The binder, a nanobody, covers one face of a helix on a RidA family protein, together with the flanking loops and part of a strand. This surface mixes aliphatic side chains and glycines with charged and polar groups.

Target sequence: MITRYGSGARMSLAVSYRGLFETAGIVAEDLQQDVQGQLRQALSVIDGLMVQANVGKAQLTRVQMWLADYRHFDLVNEVYDAWLQGCAKPVRACVGADLGAGYLVEVQVFAVCTGCPDSL

Starting nanobody: QVKLQQSGGGLVQPGGSLRLSCAASESTATVNSKGWYRQAPGNQRELVATIIGLRYKDYADSVKGRFTISRDNAKNTVYLQMNNLEPGDTAVYYCNLGALDSPSKPYSYWGQGTQVTVSS

Here is the predicted structure of the unmutated complex.
């Protein structure tokens, strides 16, 4: 069974299946913010999806990040490191990419979810 | 500690409308997921609607097109607008605020419950 979170006309924001959890690429909705603000907003959405799936940050296995401007790497790491403070760290890839107008950062996460809801 | 105060609800005829409110005692800036659940006598508590981040919304199939979840961050309040009510919507409605702390497991706060009765 596949559980879907934040389903829309074109895609779901997250899915869980067979003890695995994964998100779409998540971006900020308020593009007036700088790269750190956009990242905090994207991570807040990811946290909400994880709450819905009953997944904690210690269960993260992989984080994929895309930056519109790789010169923001240290700024992004400041927010990212705080977000995972006190957690075992997942594998990560952080690369440059063309994200489209106004988007500065995009994040996708993967986790194991031993407590995923099967019927809720 | 966050305390939730629910309001709205009551007795309504089929086809009628109600708006439920759930006000938090303090800022919900750390809250990543907000939702409404309902429980009819003899049934399990079921998810009705969720909002994640600023605007990602999801609904149970039985209420799609009739119910709308929304939030007012300035008032620390989440709402459920219920239109075209049916006797099958009779239940106690609970608001739920969920958060994901670093590095802890998901946790949540529940409102006291609000009775909605749709007369047959």
């Amino acid at each position: 069974m596949i559980t879907r979170y934040g389903s829309g006309a074109r895609m779901s924001l997250a899915v869980s299946y067979r003890g695995l959890f994964e998100t779409a690429g998540i971006v900020a909705e308020d593009l007036q913010q700088d790269v750190q603000g956009q990242l905090r907003q994207a991570l807040s959405v990811i946290d909400g999806l994880m709450v819905q799936a009953n997944v904690g940050k210690a269960q993260l296995t992989r984080v994929q990040m895309w930056l519109a401007d790789y010169r923001h790497f240290d700024l992004v790491n400041e927010v990212y490191d705080a977000w995972l403070q006190g957690c075992a760290k997942p594998v990560r890839a952080c690369v440059g990419a063309d994200l489209g107008a106004g988007y500065l950062v995009e994040v996708q996460v993967f986790a194991v979810c031993t407590g995923c809801p099967d019927s809720l | 500690q966050v305390k939730l105060q629910q309001s709205g609800g009551g007795l309504v005829q089929p086809g009628g409308s109600l708006r439920l409110s759930c006000a938090a005692s303090e800022s919900t800036a750390t809250v990543n997921s907000k939702g409404w659940y309902r429980q009819a006598p003899g049934n399990q508590r079921e998810l009705v609607a969720t909002i994640i981040g600023l605007r990602y919304k999801d609904y149970a199939d039985s209420v799609k097109g009739r119910f709308t979840i929304s939030r007012d961050n300035a008032k620390n309040t989440v709402y459920l607008q219920m239109n075209n009510l049916e006797p099958g919507d009779t239940a106690v409605y609970y608001c739920n605020l969920g958060a994901l702390d670093s590095p802890s497991k998901p946790y949540s706060y529940w409102g006291q419950g609000t009775q909605v009765t749709v007369s047959s």

Numbering is sequential along each chain, not by an antibody scheme. All structures and binding effects are computational predictions, not measurements. Each round mutates the template, the best design so far; mutated residues belong to the binder and their contact partners to the target.

## Round 1

Ser33 to Ala, Ala99 to Phe and Ser102 to Gln replace hydrogen-bond partners of target Gln52 (Ser33) and the Gln85 backbone (Ser102), plus an alanine grazing Val51. This sequence is predicted to bind more loosely. No reliable pose emerges; lost hydrogen bonds or crowding may be responsible.

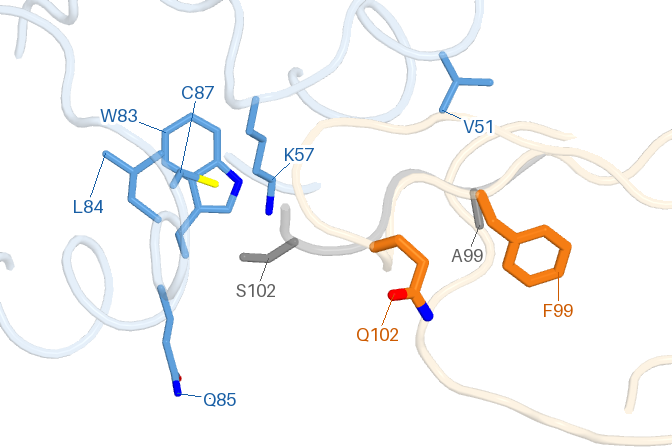
Ser102 to Gln and Ala99 to Phe are overlaid on the template pose near target Val51 and Gln85, with old side chains gray, new ones orange and target residues blue. Throughout, dashed lines are the polar contacts of just the one model drawn; the text goes by what most predictions agree on, which may be fewer bonds.

## Round 2

Ser33 to Asn accompanies Tyr56 to Asn and Pro106 to Ala. Tyr56 lies against target Leu13, Glu29 and Val45, and Pro106 against Val51 and the Asn54–Gly56 loop. Following these mutations, binding is expected to worsen. Placement is uncertain, plausibly because both rings supplied packing surface.

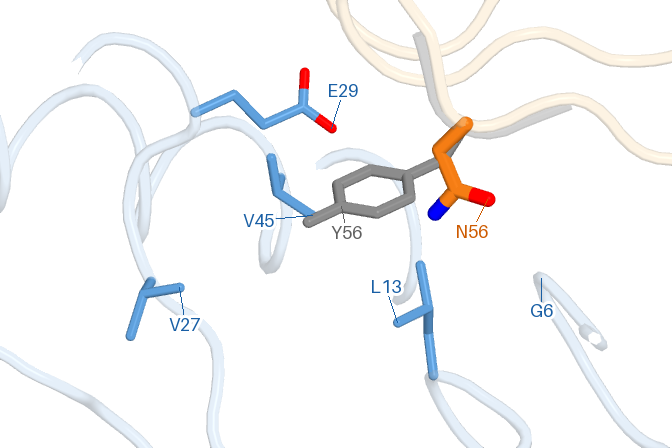
Tyr56 to Asn is overlaid near target Leu13, Glu29 and Val45.

## Round 3

Ile52 to His, Tyr56 to Lys and Gly98 to Glu come together. Ile52 covers target Val45, Gly48, Leu49 and Gln52, while Gly98 skims Val51. The modelled binder appears to hold less tightly. Its pose is unresolved; polar groups probably suit these largely nonpolar patches poorly.

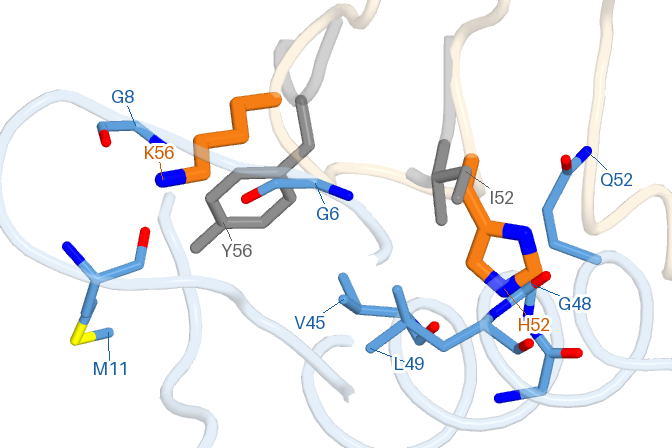
Ile52 to His and Tyr56 to Lys are overlaid near target Val45 and Leu49.

## Round 4

Tyr56 to Arg joins Leu100 to Phe, whose leucine contacts target Asp47, Met50 and Lys57. Against the template, the pair lowers predicted affinity. Without a dependable pose, contacts cannot separate the two effects.

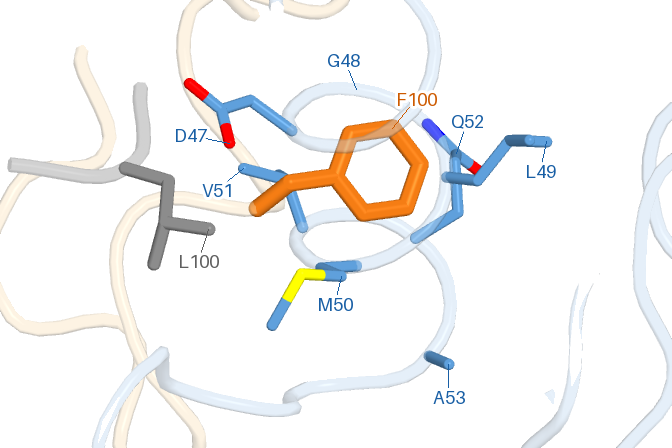
Leu100 to Phe is overlaid near target Asp47, Met50 and Val51.

## Round 5

Asn32 to Lys in CDR1 accompanies Leu100 to Phe and Ser104 to Gly in CDR3. Asn32 hydrogen-bonds to target Ser44 and touches Asp47; Ser104 brushes Gly56 and Lys57. This sequence is predicted to bind far more tightly and becomes the template.

Lys32 forms a salt bridge with target Asp47, and both Lys32 and Phe100 reach Val51. Gly104 makes a backbone-to-backbone hydrogen bond with Lys57, perhaps allowed by glycine's flexibility. Charge pairing, broader packing and loop fit may all contribute.

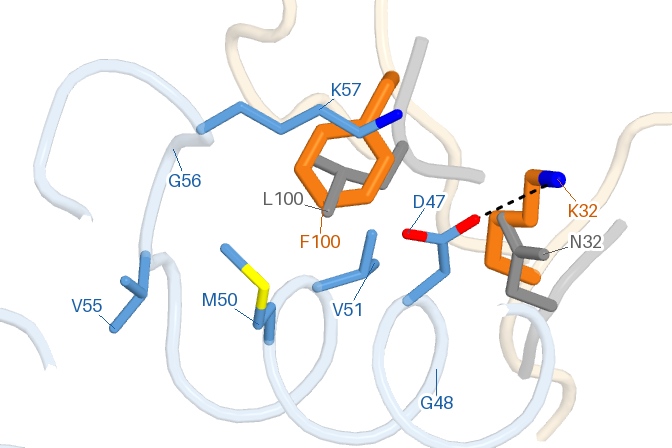
Leu100 to Phe and Asn32 to Lys appear with target Asp47, Met50, Val51 and Lys57.

## Round 6

The mutations are Ser33 to Lys, Leu54 to Trp and Phe100 to Gly. Ser33 now only skims the helix, while Leu54 meets target Glu29 and Gln41. Much worse binding is expected to follow. No pose is secure; removing the ring from target Met50 and Val51 is one likely cost.

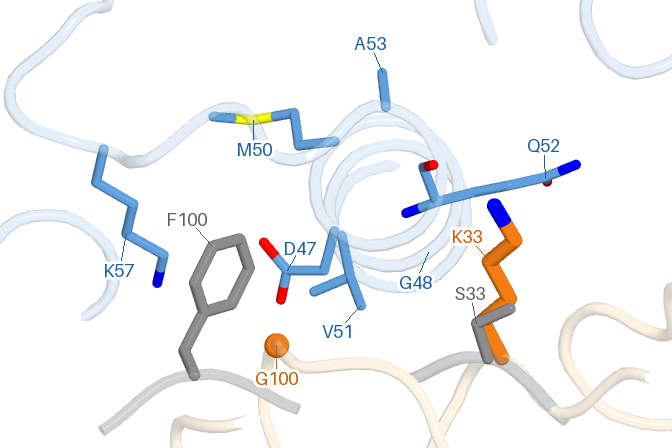
Phe100 to Gly and Ser33 to Lys are overlaid near target Met50, Val51 and Gln52.

## Round 7

Lys32 to Arg changes the partner of target Asp47, and Gly53 to Met enlarges a residue grazing Glu29 and Val45. With both, modelled binding appears far weaker. The pose is undetermined. Since arginine keeps the charge, its shape or methionine's bulk may be the obstacle.

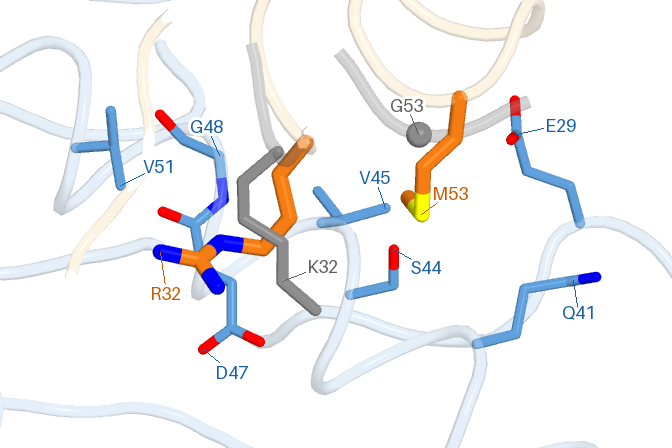
Lys32 to Arg and Gly53 to Met are overlaid near target Glu29, Val45 and Asp47.

## Round 8

Ile52 to Asp, Leu54 to Arg and Pro106 to Tyr alter contacts with the target helix, Glu29 and the Asn54–Gly56 loop, respectively. Computed affinity falls far below the template's. No convincing complex forms, and burying aspartate against target Val45 and Leu49 is probably costly.

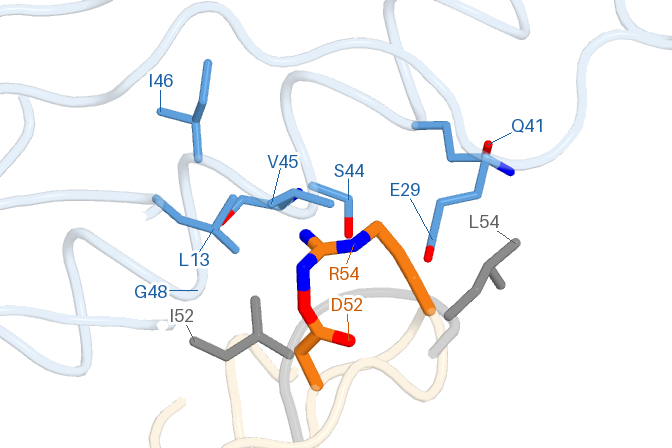
Leu54 to Arg and Ile52 to Asp are overlaid near target Glu29, Val45 and Gly48.

## Round 9

Lys32 to Asn, Phe100 to Leu and Gly104 to Ser restore starting residues, while Pro103 to Val changes a light contact with target Cys87. This sequence is predicted to bind far more loosely. It lacks a trustworthy pose, consistent with surrendering the interactions gained in round 5.

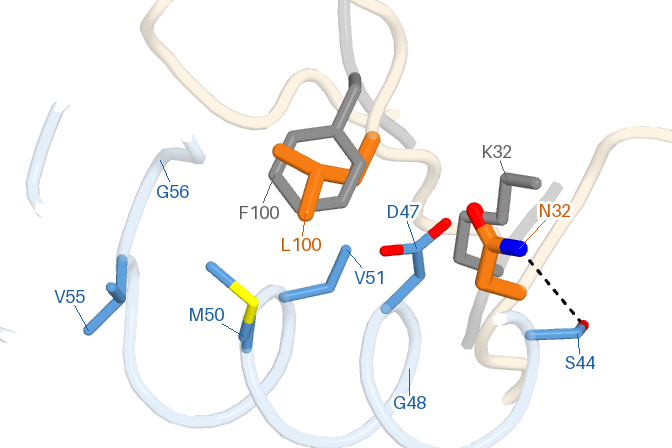
Phe100 to Leu and Lys32 to Asn appear with target Ser44, Asp47 and Val51.

## Round 10

Lys32 to Ser and Phe100 to Asn replace residues on target Asp47 and Val51; Gly53 to Ile and Leu54 to Asn change those beside Glu29. Afterwards, binding is expected to be much worse. Placement is unreliable, possibly because small polar residues preserve neither the salt bridge nor the packing.

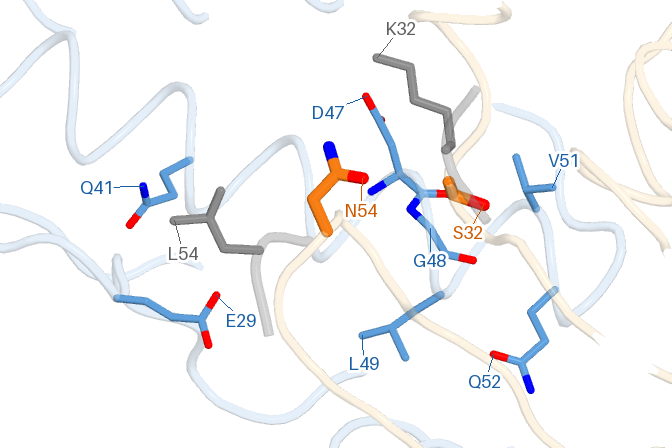
Leu54 to Asn and Lys32 to Ser are overlaid near target Glu29, Gln41 and Asp47.

## Round 11

Asp58 to Phe accompanies Ala99 to Leu. Asp58 hydrogen-bonds to the backbone of target Gly6, and Ala99 grazes Val51. With these mutations, the modelled binder appears to hold more tightly, and both are kept.

Phe58 gives up the hydrogen bond but rests on target Gly6 and Leu13, whereas Leu99 remains peripheral. Wider nonpolar coverage by the ring is the likelier explanation, although neither mutation is tested alone.

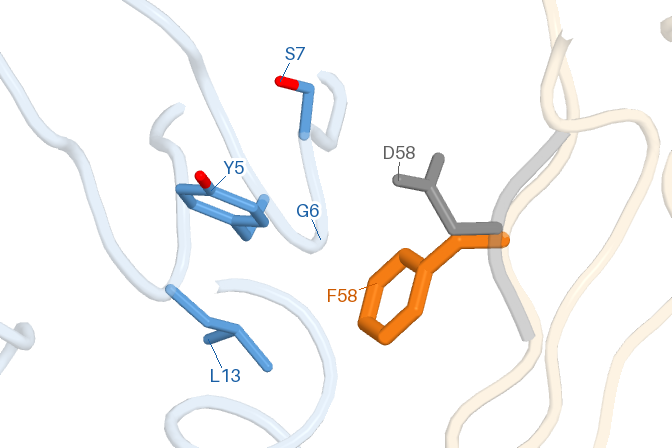
Asp58 to Phe appears with target Gly6, Ser7 and Leu13.

## Round 12

Val31 to Ile changes a residue without lasting target contact, and Tyr56 to Arg replaces the ring on target Leu13, Glu29 and Val45. Relative to the template, predicted affinity drops sharply. The pose is unsettled; arginine may suit the nonpolar residues poorly despite the nearby glutamate.

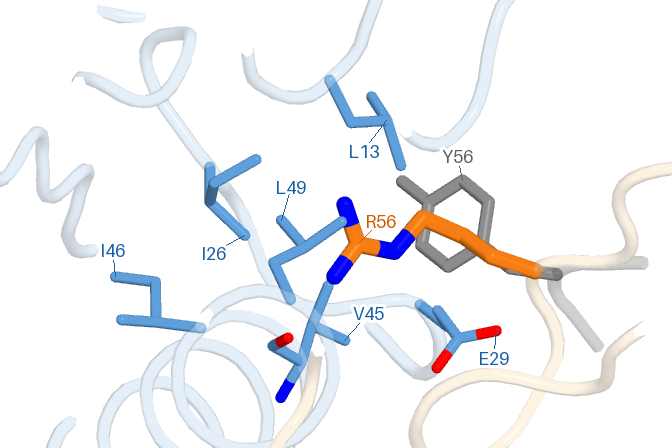
Tyr56 to Arg is overlaid near target Leu13, Glu29 and Val45.

## Round 13

Tyr56 to Arg now accompanies Ser33 to Ala, whose serine hydrogen-bonds to target Gln52. This sequence is predicted to bind much more loosely. The binder shifts: Arg56 finds no stable partner, Ala33 merely touches Gln52, and Leu54 loses its backbone hydrogen bond to Glu29. The tyrosine may therefore anchor CDR2.

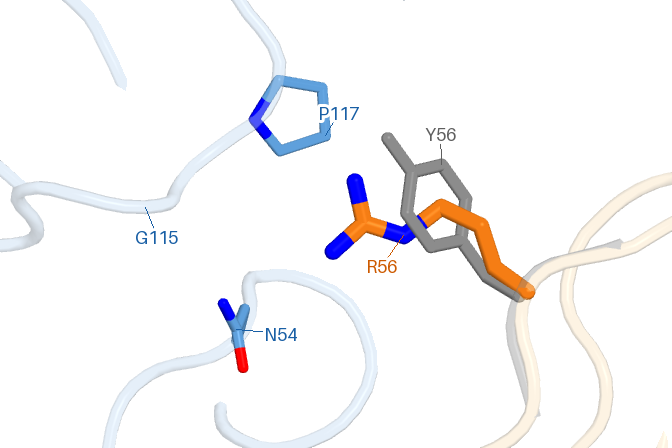
Tyr56 to Arg appears with target Asn54, Gly115 and Pro117, the template overlaid on the new pose.

## Round 14

Leu54 to Lys changes the residue against target Glu29 and Gln41, and Pro106 to Phe the one against Asn54, Val55 and Gly56. Far worse binding is expected to follow. Lys54 keeps only its backbone hydrogen bond to Glu29, and Phe106 reaches only target Asn54, suggesting that compact proline fits this loop better.

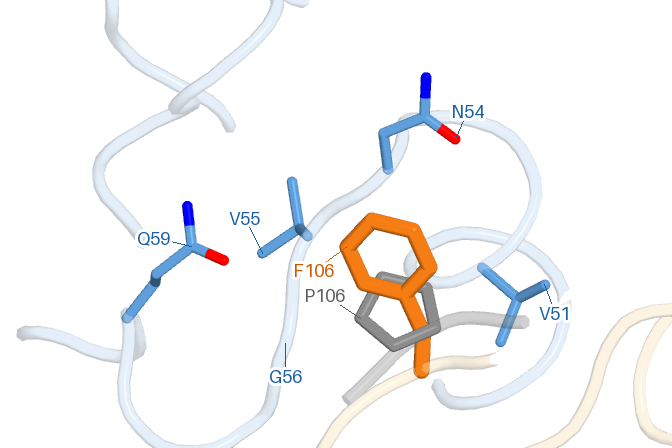
Pro106 to Phe appears with target Asn54, Val55 and Gly56.

## Round 15

Phe58 to Tyr and Phe100 to Val alter the rings at target Leu13 and the helix; Leu99 to Ile and Pro103 to Glu alter marginal contacts. The modelled binder appears to hold less tightly. Tyr58 adds target Ser7, but Val100 retains only Asp47, so lost packing against Met50, Val51 and Lys57 may dominate.

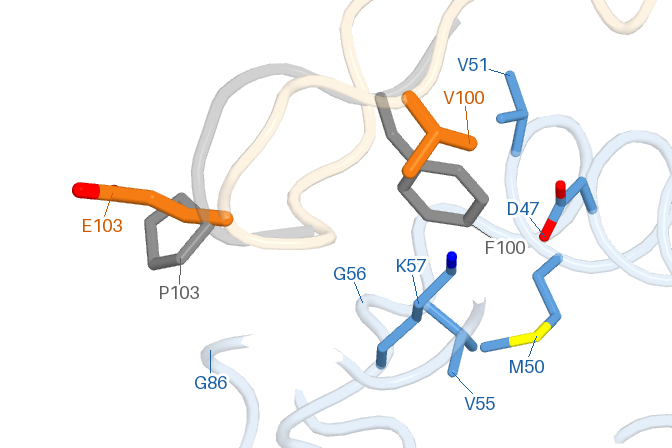
Phe100 to Val and Pro103 to Glu appear with target Asp47, Met50 and Gly86.

## Round 16

Gly98 to Asp and Pro103 to Val replace residues that brush target Val51 and Gly86–Cys87, respectively. The pair greatly lowers computed affinity. Val103 stays marginal, while Asp98 presses against Val51, where shielding its charge from water is probably unfavorable.

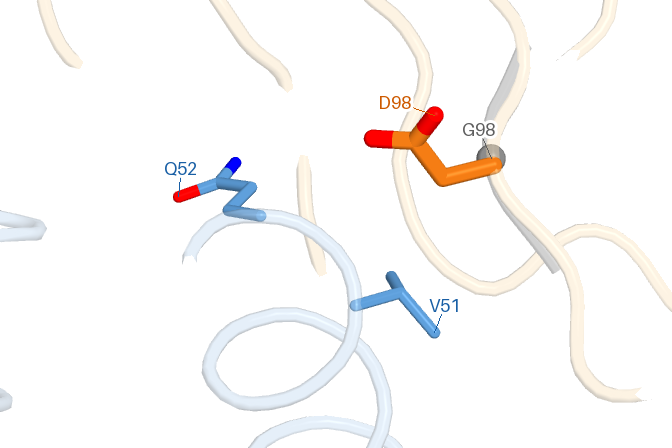
Gly98 to Asp appears with target Val51 and Gln52.

## Round 17

Thr50 to Leu replaces a hydrogen-bond partner of target Gln52, alongside Leu54 to Lys. This sequence is predicted to bind about as tightly, and the template stays. Leu50 still touches Gln52, which gains a possibly compensating hydrogen bond from binder Tyr37. Lys54 again keeps its backbone bond; its tolerance here implicates Phe106 in round 14.

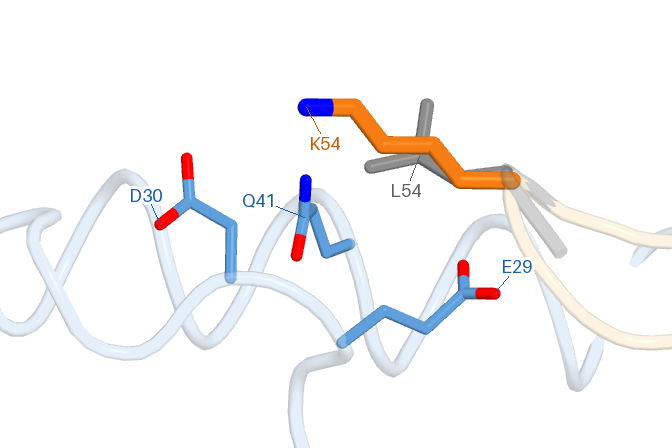
Leu54 to Lys appears with target Glu29, Asp30 and Gln41.

## Round 18

Leu54 to Gly and Tyr56 to Phe change partners of target Glu29; Gly98 to Trp and Leu99 to Thr change residues skimming Val51. Following these mutations, binding is expected to be much worse. Gly54 disengages, and Phe56 keeps Leu13 and Val45 but loses Glu29. Binder Arg55 trades its backbone bond to Glu29 for a salt bridge, and Trp98 meets target Val51 and Asn54, apparently without compensating.

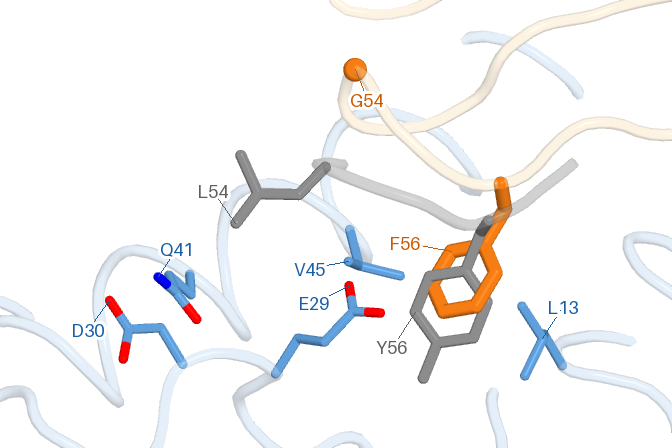
Tyr56 to Phe and Leu54 to Gly appear with target Leu13, Glu29 and Val45.

## Round 19

Ser33 to Val, Ile52 to Leu, Leu54 to Ile and Pro103 to Gly change residues at target Gln52, the helix face, Glu29 and Cys87, respectively. The modelled binder appears to hold more tightly, and all four are kept.

Val33 exchanges the Gln52 hydrogen bond for packing against target Gly48 and Val51. Leu52 still covers Val45, Gly48 and Leu49, and Ile54 retains Glu29, while binder Thr50 leaves Gln52. A closer nonpolar fit may outweigh the lost polar contacts, though no mutation is isolated.

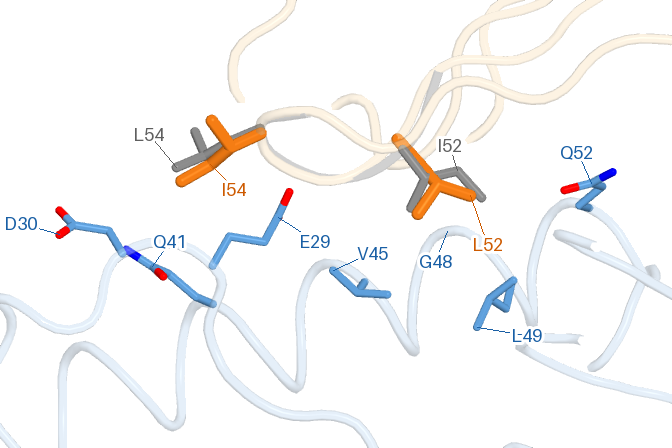
Ile52 to Leu and Leu54 to Ile appear with target Glu29, Val45, Gly48 and Leu49.

## What the predictions favor

The best design combines rounds 5, 11 and 19. Its interface is confidently modelled, and its predicted binding is far better than at the start.

Final sequence: QVKLQQSGGGLVQPGGSLRLSCAASESTATVKVKGWYRQAPGNQRELVATILGIRYKFYADSVKGRFTISRDNAKNTVYLQMNNLEPGDTAVYYCNLGLFDSGGKPYSYWGQGTQVTVSS

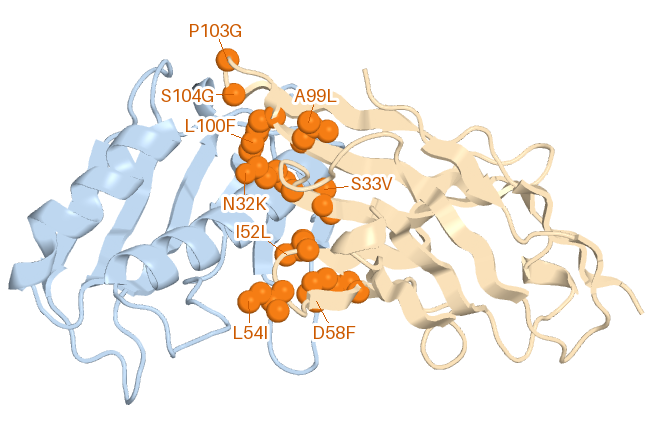
The final complex shows the target in pale blue, the binder in pale orange and side chains changed from the start as orange spheres.

The predictions favor nonpolar coverage of the target helix by aliphatic Val33 and Leu52 and aromatic Phe100, with Lys32 pairing with target Asp47. On one flank, aromatic Tyr56 and Phe58 cover target Leu13, while the backbone at binder positions 54 and 55 hydrogen-bonds to Glu29. On the other, flexible Gly104 and compact Pro106 fit target Asn54–Lys57. Hydrogen bonds to target Gln52 seem dispensable.

Because the mutations come in groups, the cautions are inferences. The predictions disfavor polar or charged residues at binder position 52, replacement of Tyr56 or Pro106, smaller side chains at 100, and added bulk at Gly53 or Gly98.